Side-chain choices in a minibinder against a Cytophagia sorting domain protein

The target is a secretion system C-terminal sorting domain-containing protein from Cytophagia, and the sequence used may be a single domain of it: MFAAFSVSAQTQALANRTSTDPNEKLKVEIFPNPTSDFLNIDLSNLNLKKPQLEIRSIIGTKMAVNVEDNGPKKYKVDVQSFPRGYYLVLVRDDRSKFQQTVRFSKK

The site combines a loop bearing two adjacent isoleucines with strands that present leucine, tyrosine and arginine side chains.

The starting binder has 75 residues: SLPELTEAEKRKVRRFLENNADLVEELMKKYGLSKRDILNMGELFMRERKRAGVTDYSHVYEIFKAFVEVVPENQ

The predicted pose of the binder on its target:
Amino acid sequence: MFAAFSVSAQTQALANRTSTDPNEKLKVEIFPNPTSDFLNIDLSNLNLKKPQLEIRSIIGTKMAVNVEDNGPKKYKVDVQSFPRGYYLVLVRDDRSKFQQTVRFSKK
Amino acid sequence: SLPELTEAEKRKVRRFLENNADLVEELMKKYGLSKRDILNMGELFMRERKRAGVTDYSHVYEIFKAFVEVVPENQ
Repeated sequence: MFAAFSVSAQTQALANRTSTDPNEKLKVEIFPNPTSDFLNIDLSNLNLKKPQLEIRSIIGTKMAVNVEDNGPKKYKVDVQSFPRGYYLVLVRDDRSKFQQTVRFSKK
Repeated sequence: SLPELTEAEKRKVRRFLENNADLVEELMKKYGLSKRDILNMGELFMRERKRAGVTDYSHVYEIFKAFVEVVPENQ
């Protein structure tokens, strides 16, 4: 069990490090990458209201996929039928004015 | 093999790059690419799309950016 003094010292050090990192950016998390069968998409670190997801090939082909819920703000995509190559997860939420594109490799 | 682009299609590639100079500058700096390199990549991108019958221009800025970024990882 942490002593109160020990916890305070760690918190202060982390706060100083955090305050000096102006480039920290929230990101859509995907894994595994590369993947062979399924891609997990985790939006739980983002304050999104009505996210929309698309999967596209690296040249823009819209991939027909079912995006399954896998917990709060977590999704799972079956990519077993995808040809080997690079693909994009596009996450968009007009309500929070959010848009991010993340690349993954299908092996 | 990849199809050739018409002159009109080549002009569309150049116009896209001209309208997205911020993206071109970013890719040039990040990967040490020339404007000619970016133009060649834009034409390759369009030829691949032409072969595949892809006509959807939604999100093309981000898709093209990702396309160019793949080259350093595989070549």

Phe45, Glu48 and Arg49 in the binder's third helix, Val54 in the following loop, and Ile63 and Phe67 in its fourth helix gather around target Ile59. The loop and fourth helix also reach the strands, where binder Asp56 and Glu73 pair with target Arg56 and Arg103, respectively.

Every structure and outcome here is a computed prediction rather than a measurement. Each round makes replacements in the parent, the best design so far.

Problem. Round 1 makes R49Y in the third helix. How does tyrosine fare in place of arginine?

Solution. It underperforms badly in silico and is dropped. Binder Arg49 lies against target Ile59 and hydrogen-bonds to its backbone, whereas the variant has no reliable placement on the target. A rigid ring probably cannot reproduce arginine's flexible reach and donor geometry.

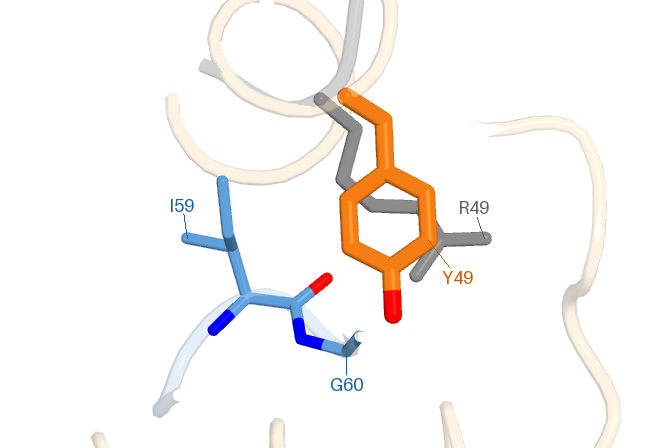
R49Y is overlaid on the parent's pose, with the old side chain gray, the new one orange, and target Ile59 and Gly60 blue. Only one of the repeated predictions is pictured each time, with dashes for its possible hydrogen bonds; the text counts only contacts that most of the models share.

Problem. What happens when round 2 combines F45W in the third helix with H59S in the loop?

Solution. The pair is expected to hurt greatly, so the parent stays. Binder Phe45 touches target Ile59 and binder His59 touches target Leu90, but the variant's binding mode is uncertain. Tryptophan may crowd one contact, or serine may fall short of the other; the two effects cannot be separated.

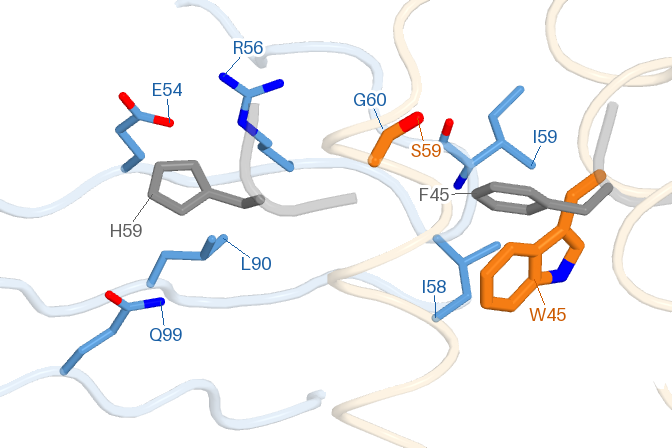
F45W and H59S are overlaid on the parent's pose near target Ile58, Ile59 and Leu90.

Problem. Round 3 puts a polar side chain in the binder's loop with V54N. What is the effect?

Solution. The variant performs about like the parent in silico and is not kept. Binder Val54 rests against target Ile59 and Thr61. Asparagine instead hydrogen-bonds to Thr61 and the backbone of target Ile59 and Gly60. The binder shifts, and its Ser58 gains a hydrogen bond to target Arg56. These bonds may only repay the cost of losing nonpolar contact and stripping water from an amide.

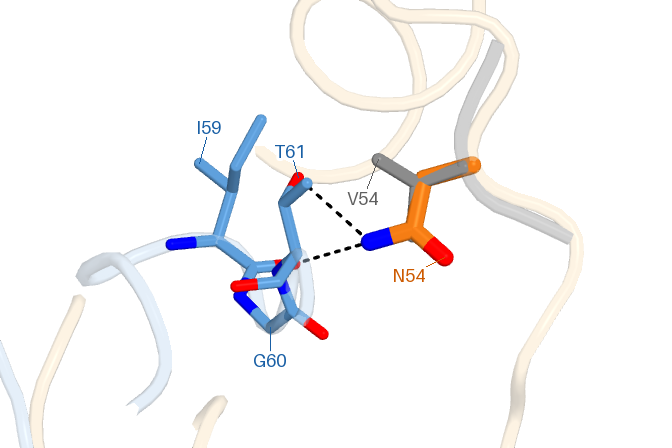
V54N appears beside target Ile59, Gly60 and Thr61, with the parent overlaid on the new pose.

Problem. How does Y57E, also in the loop, affect the design in round 4?

Solution. It outperforms the parent in silico and is carried forward. Neither side chain at binder position 57 keeps a steady hold on the target, but its neighbours gain contacts: Asp56 forms a salt bridge with target Lys62, and Ser58 a hydrogen bond with target Arg56. Glutamate may act indirectly, adjusting the loop or adding negative charge near these basic residues.

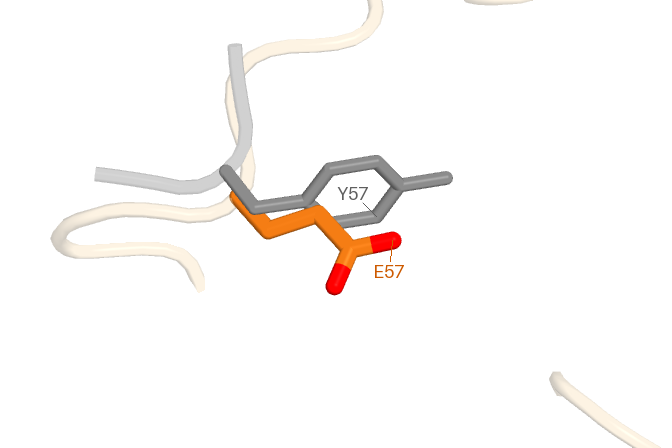
Y57E is shown with no target residue near enough to draw.

Problem. Round 5 pairs R49A in the third helix with I63N in the fourth. What follows?

Solution. The variant underperforms by a wide margin in silico and is discarded. In the parent, Arg49 bonds to the backbone of target Ile59, and Ile63 covers target Ile59 and Gly60. No dependable complex emerges for the variant. Alanine cannot supply that bond and asparagine brings polarity to a nonpolar contact, so either could be responsible.

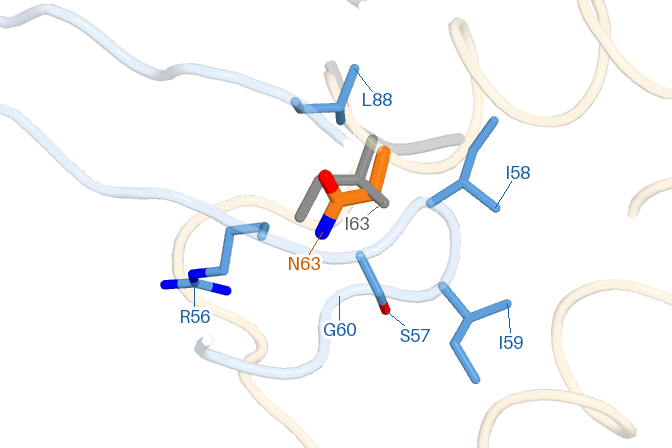
I63N is overlaid on the parent's pose near target Ile59, Gly60 and Leu88.

Problem. Do K65Y and F67V, both in the fourth helix, help or hurt in round 6?

Solution. They are expected to hurt severely, and neither is kept. Binder Lys65 has no lasting target contact, while Phe67 lies against target Ile58 and Ile59. The variant cannot be placed with confidence. Valine's shorter reach is a plausible cause, though the new tyrosine may contribute.

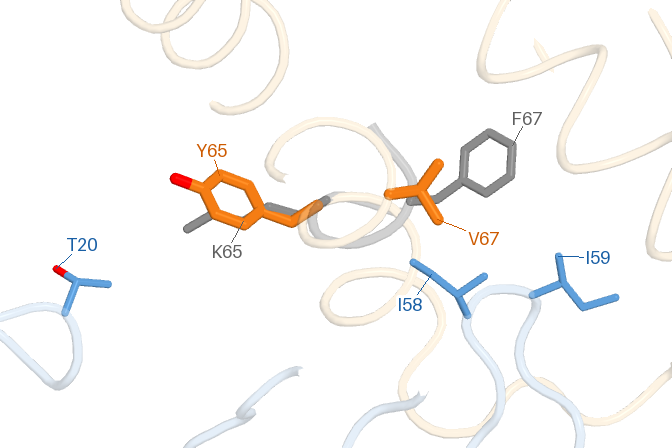
K65Y and F67V are overlaid on the parent's pose near target Thr20, Ile58 and Ile59.

Problem. Round 7 returns to the loop with V54F. How does an aromatic ring do here?

Solution. It underperforms heavily in silico, so valine remains. In this parent Val54 touches target Thr61, and with phenylalanine the binder's position becomes uncertain. Since the small, polar asparagine is tolerated, size seems to matter more here than hydrophobicity.

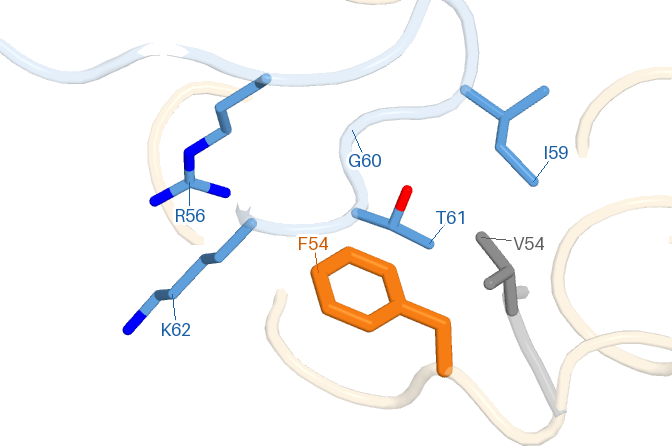
V54F is shown with target Ile59, Gly60, Thr61 and Lys62.

Problem. What does E48L in the third helix do in round 8?

Solution. It is expected to help, and the variant becomes the parent. Both Glu48 and Leu48 of the binder contact target Ile59, so the partner is unchanged. Leucine probably suits it better by offering hydrocarbon surface without holding a charge beside a nonpolar group.

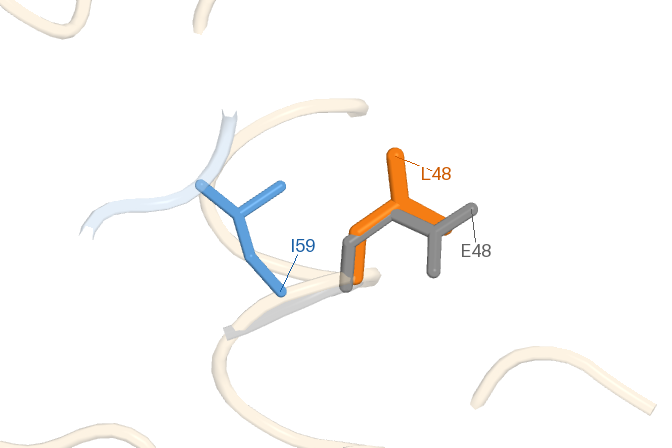
E48L is shown next to target Ile59.

Problem. Round 9 exchanges one ring for another in the loop, with H59F. What is the result?

Solution. The variant greatly underperforms in silico and is set aside. Binder His59 sits against target Leu90, but the phenylalanine version finds no convincing fit. A leucine partner might seem to invite a greasier ring, so that contact alone does not explain the result. Histidine's smaller size or polar nitrogens may matter.

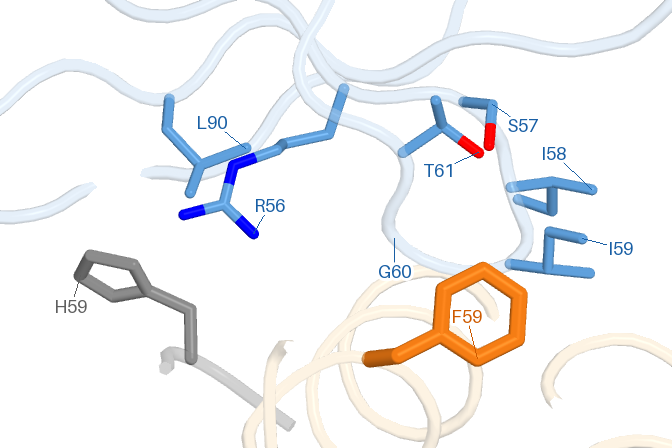
H59F is overlaid on the parent's pose near target Arg56, Gly60 and Leu90.

Problem. Round 10 makes E62L and F67Y in the fourth helix. How does the pair compare with the parent?

Solution. It underperforms in silico and is not retained. Binder Glu62 only grazes target Gln99 and Thr101, whereas Leu62 settles against Gln99. Binder Tyr67 keeps phenylalanine's contacts with target Ile58 and Ile59, and binder His59 gains hydrogen bonds to target Arg92 and Gln99. These additions do not account for the decline. A hydroxyl among isoleucines may be costly, as may the lost charge.

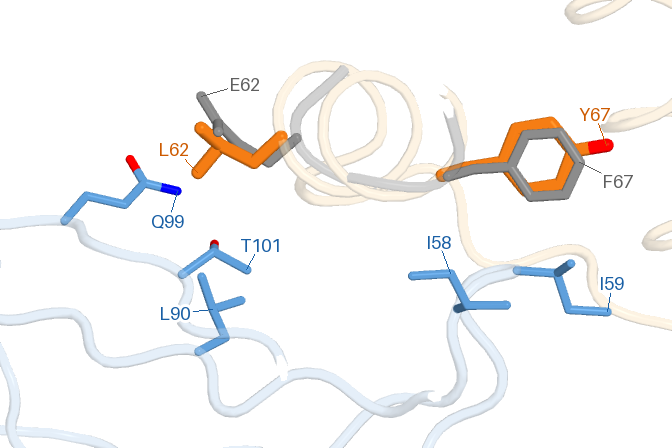
E62L and F67Y are shown with target Ile58, Ile59, Gln99 and Thr101.

Problem. What if F67Y comes instead with E69P, in the same helix, in round 11?

Solution. This combination is expected to hurt a great deal, and the parent stands. Binder Phe67 meets target Ile58 and Ile59, and binder Glu69 just brushes target Arg103; the variant has no trustworthy docked arrangement. Proline lacks the backbone hydrogen a helix relies on, making it a reasonable suspect, but it is not tested alone.

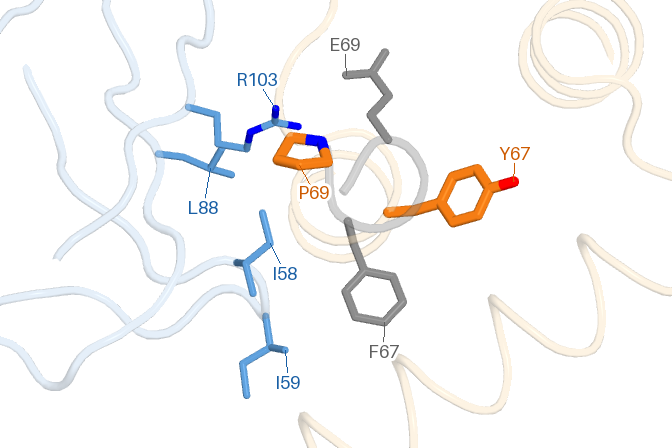
F67Y and E69P are overlaid on the parent's pose near target Ile58, Ile59 and Arg103.

Problem. Round 12 tries R49W in the third helix. How does tryptophan fare?

Solution. It underperforms sharply in silico, and arginine stays. Binder Arg49's packing and backbone hydrogen bond at target Ile59 give way to an unresolved binding mode. As with tyrosine, aromatic bulk seems a poor substitute for a long, flexible donor.

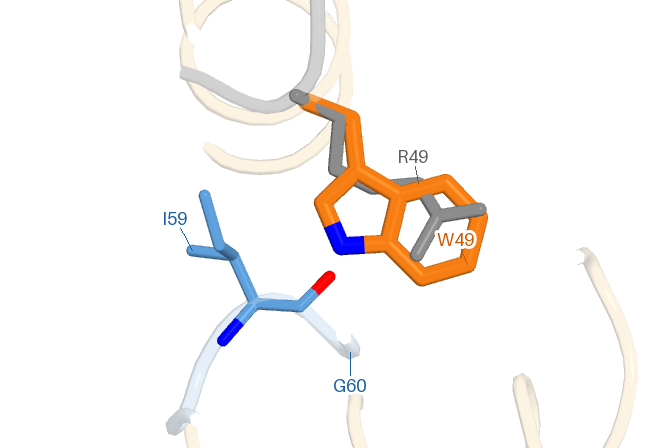
R49W is overlaid on the parent's pose beside target Ile59 and Gly60.

Problem. What is the effect of L48M, in the third helix, in round 13?

Solution. It is expected to make little difference, so leucine is retained. Binder Met48 touches target Ile59 as Leu48 does. Together with round 8, this suggests that the position favors nonpolar character without demanding one exact shape.

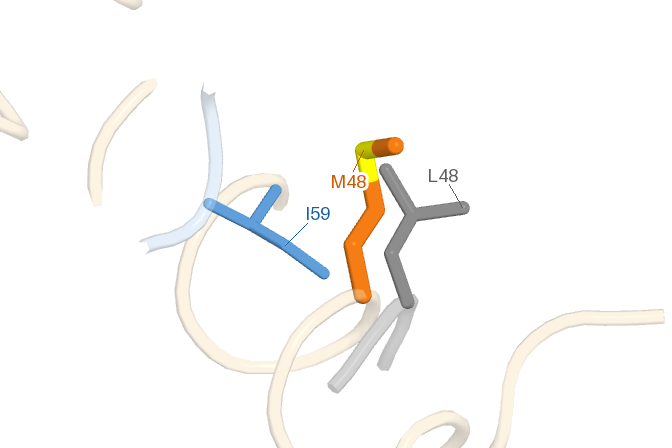
L48M is shown beside target Ile59.

Problem. Round 14 joins F45L in the third helix to P72A in the fourth. How does the design respond?

Solution. It outperforms the parent in silico, and both replacements are carried forward. Binder Leu45 preserves the contact with target Ile59, while position 72 has no steady contact before or after. The binder shifts, bringing its Glu62 against target Thr101 and its Glu69 into a salt bridge with target Arg103. Meanwhile binder Asp56 loses its bridge to target Lys62, and binder Ile63 leaves target Leu88. Leucine may fit more easily, or alanine may regularize the helix, but neither can be credited alone.

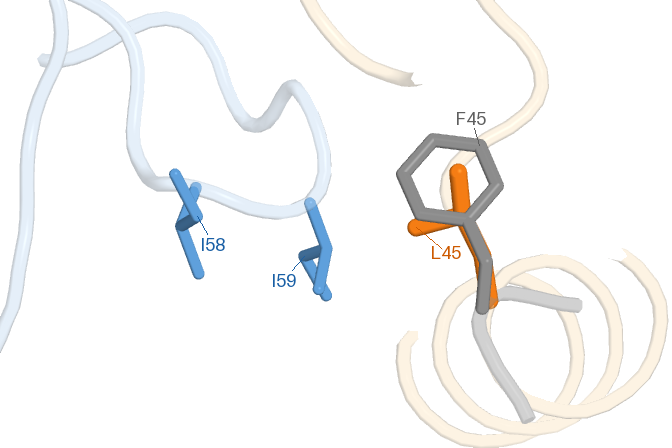
F45L is shown with target Ile58 and Ile59.

Problem. What does E69F in the fourth helix do in round 15?

Solution. It is expected to hurt and is not adopted. Binder Phe69 lies against target Arg103 where glutamate forms a salt bridge. The binder moves: its Glu73 also loses a bridge to Arg103, its Val70 leaves that arginine, and its Phe67 leaves target Ile58. A new backbone hydrogen bond between binder Ser58 and target Arg56 apparently does not compensate. Target Arg103 seems better served by acidic partners.

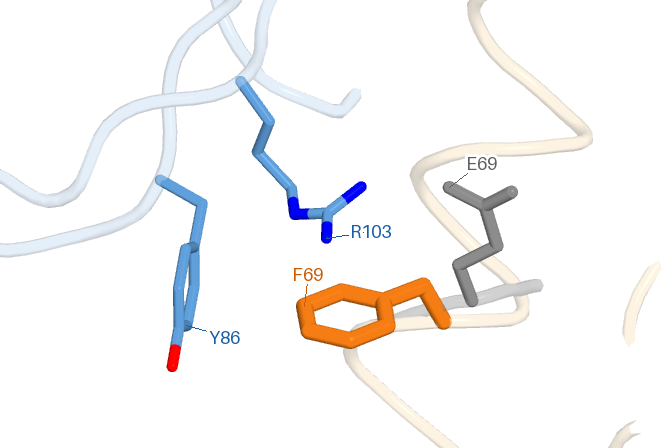
E69F is shown near target Tyr86 and Arg103.

Problem. Round 16 combines V54F and H59T in the loop. What is the outcome?

Solution. The variant underperforms by a large margin in silico, leaving the parent in place. Binder Val54 by now only skims target Ile59, Gly60 and Thr61, while Phe54 presses against the latter two in a shifted pose. Binder Thr59 keeps histidine's contact with target Leu90 and adds a hydrogen bond to target Arg56. These contacts do not explain the loss. Round 7 casts suspicion on phenylalanine, although threonine may share the blame.

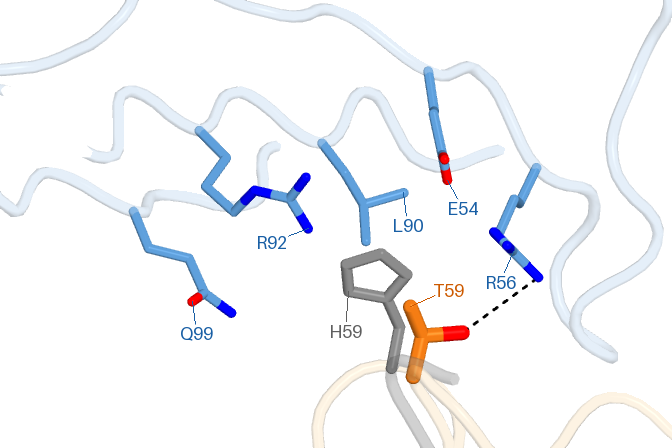
H59T is shown with target Arg56, Leu90, Arg92 and Gln99.

The best design comes from round 14 and carries F45L, E48L, Y57E and P72A. It far outperforms the starting binder in silico, and its interface is predicted with confidence. Its sequence is: SLPELTEAEKRKVRRFLENNADLVEELMKKYGLSKRDILNMGELLMRLRKRAGVTDESHVYEIFKAFVEVVAENQ

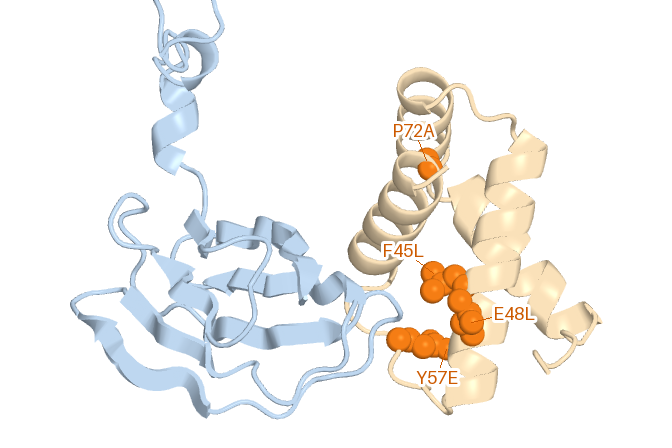
The whole final complex shows the target in pale blue and the binder in pale orange, with side chains that differ from the start as orange spheres.

The predictions favor a binder that surrounds target Ile59 with nonpolar side chains: Leu45, leucine or methionine at 48, Ile63 and Phe67. Binder Arg49 adds a hydrogen bond to that residue's backbone. Over the strands, the favored design sets His59 on target Leu90, Ala66 on target Leu88, and Val70 and the hydrogen-bonding Asn74 at target Tyr86. Acidic and polar groups meet the arginines, with binder Asp56 and Ser58 at target Arg56, and binder Glu69 and Glu73 at target Arg103. Glutamate is also preferred to tyrosine at binder position 57, even without a steady contact.

On the binder, the predictions disfavor tyrosine or tryptophan at 49 and phenylalanine at 54, 59 or 69. Trp45, Asn63, Val67, Tyr67 and Pro69 also warrant caution, though each appears only alongside another replacement. Overall, they reward matched size, polarity and charge more consistently than added bulk or extra contacts.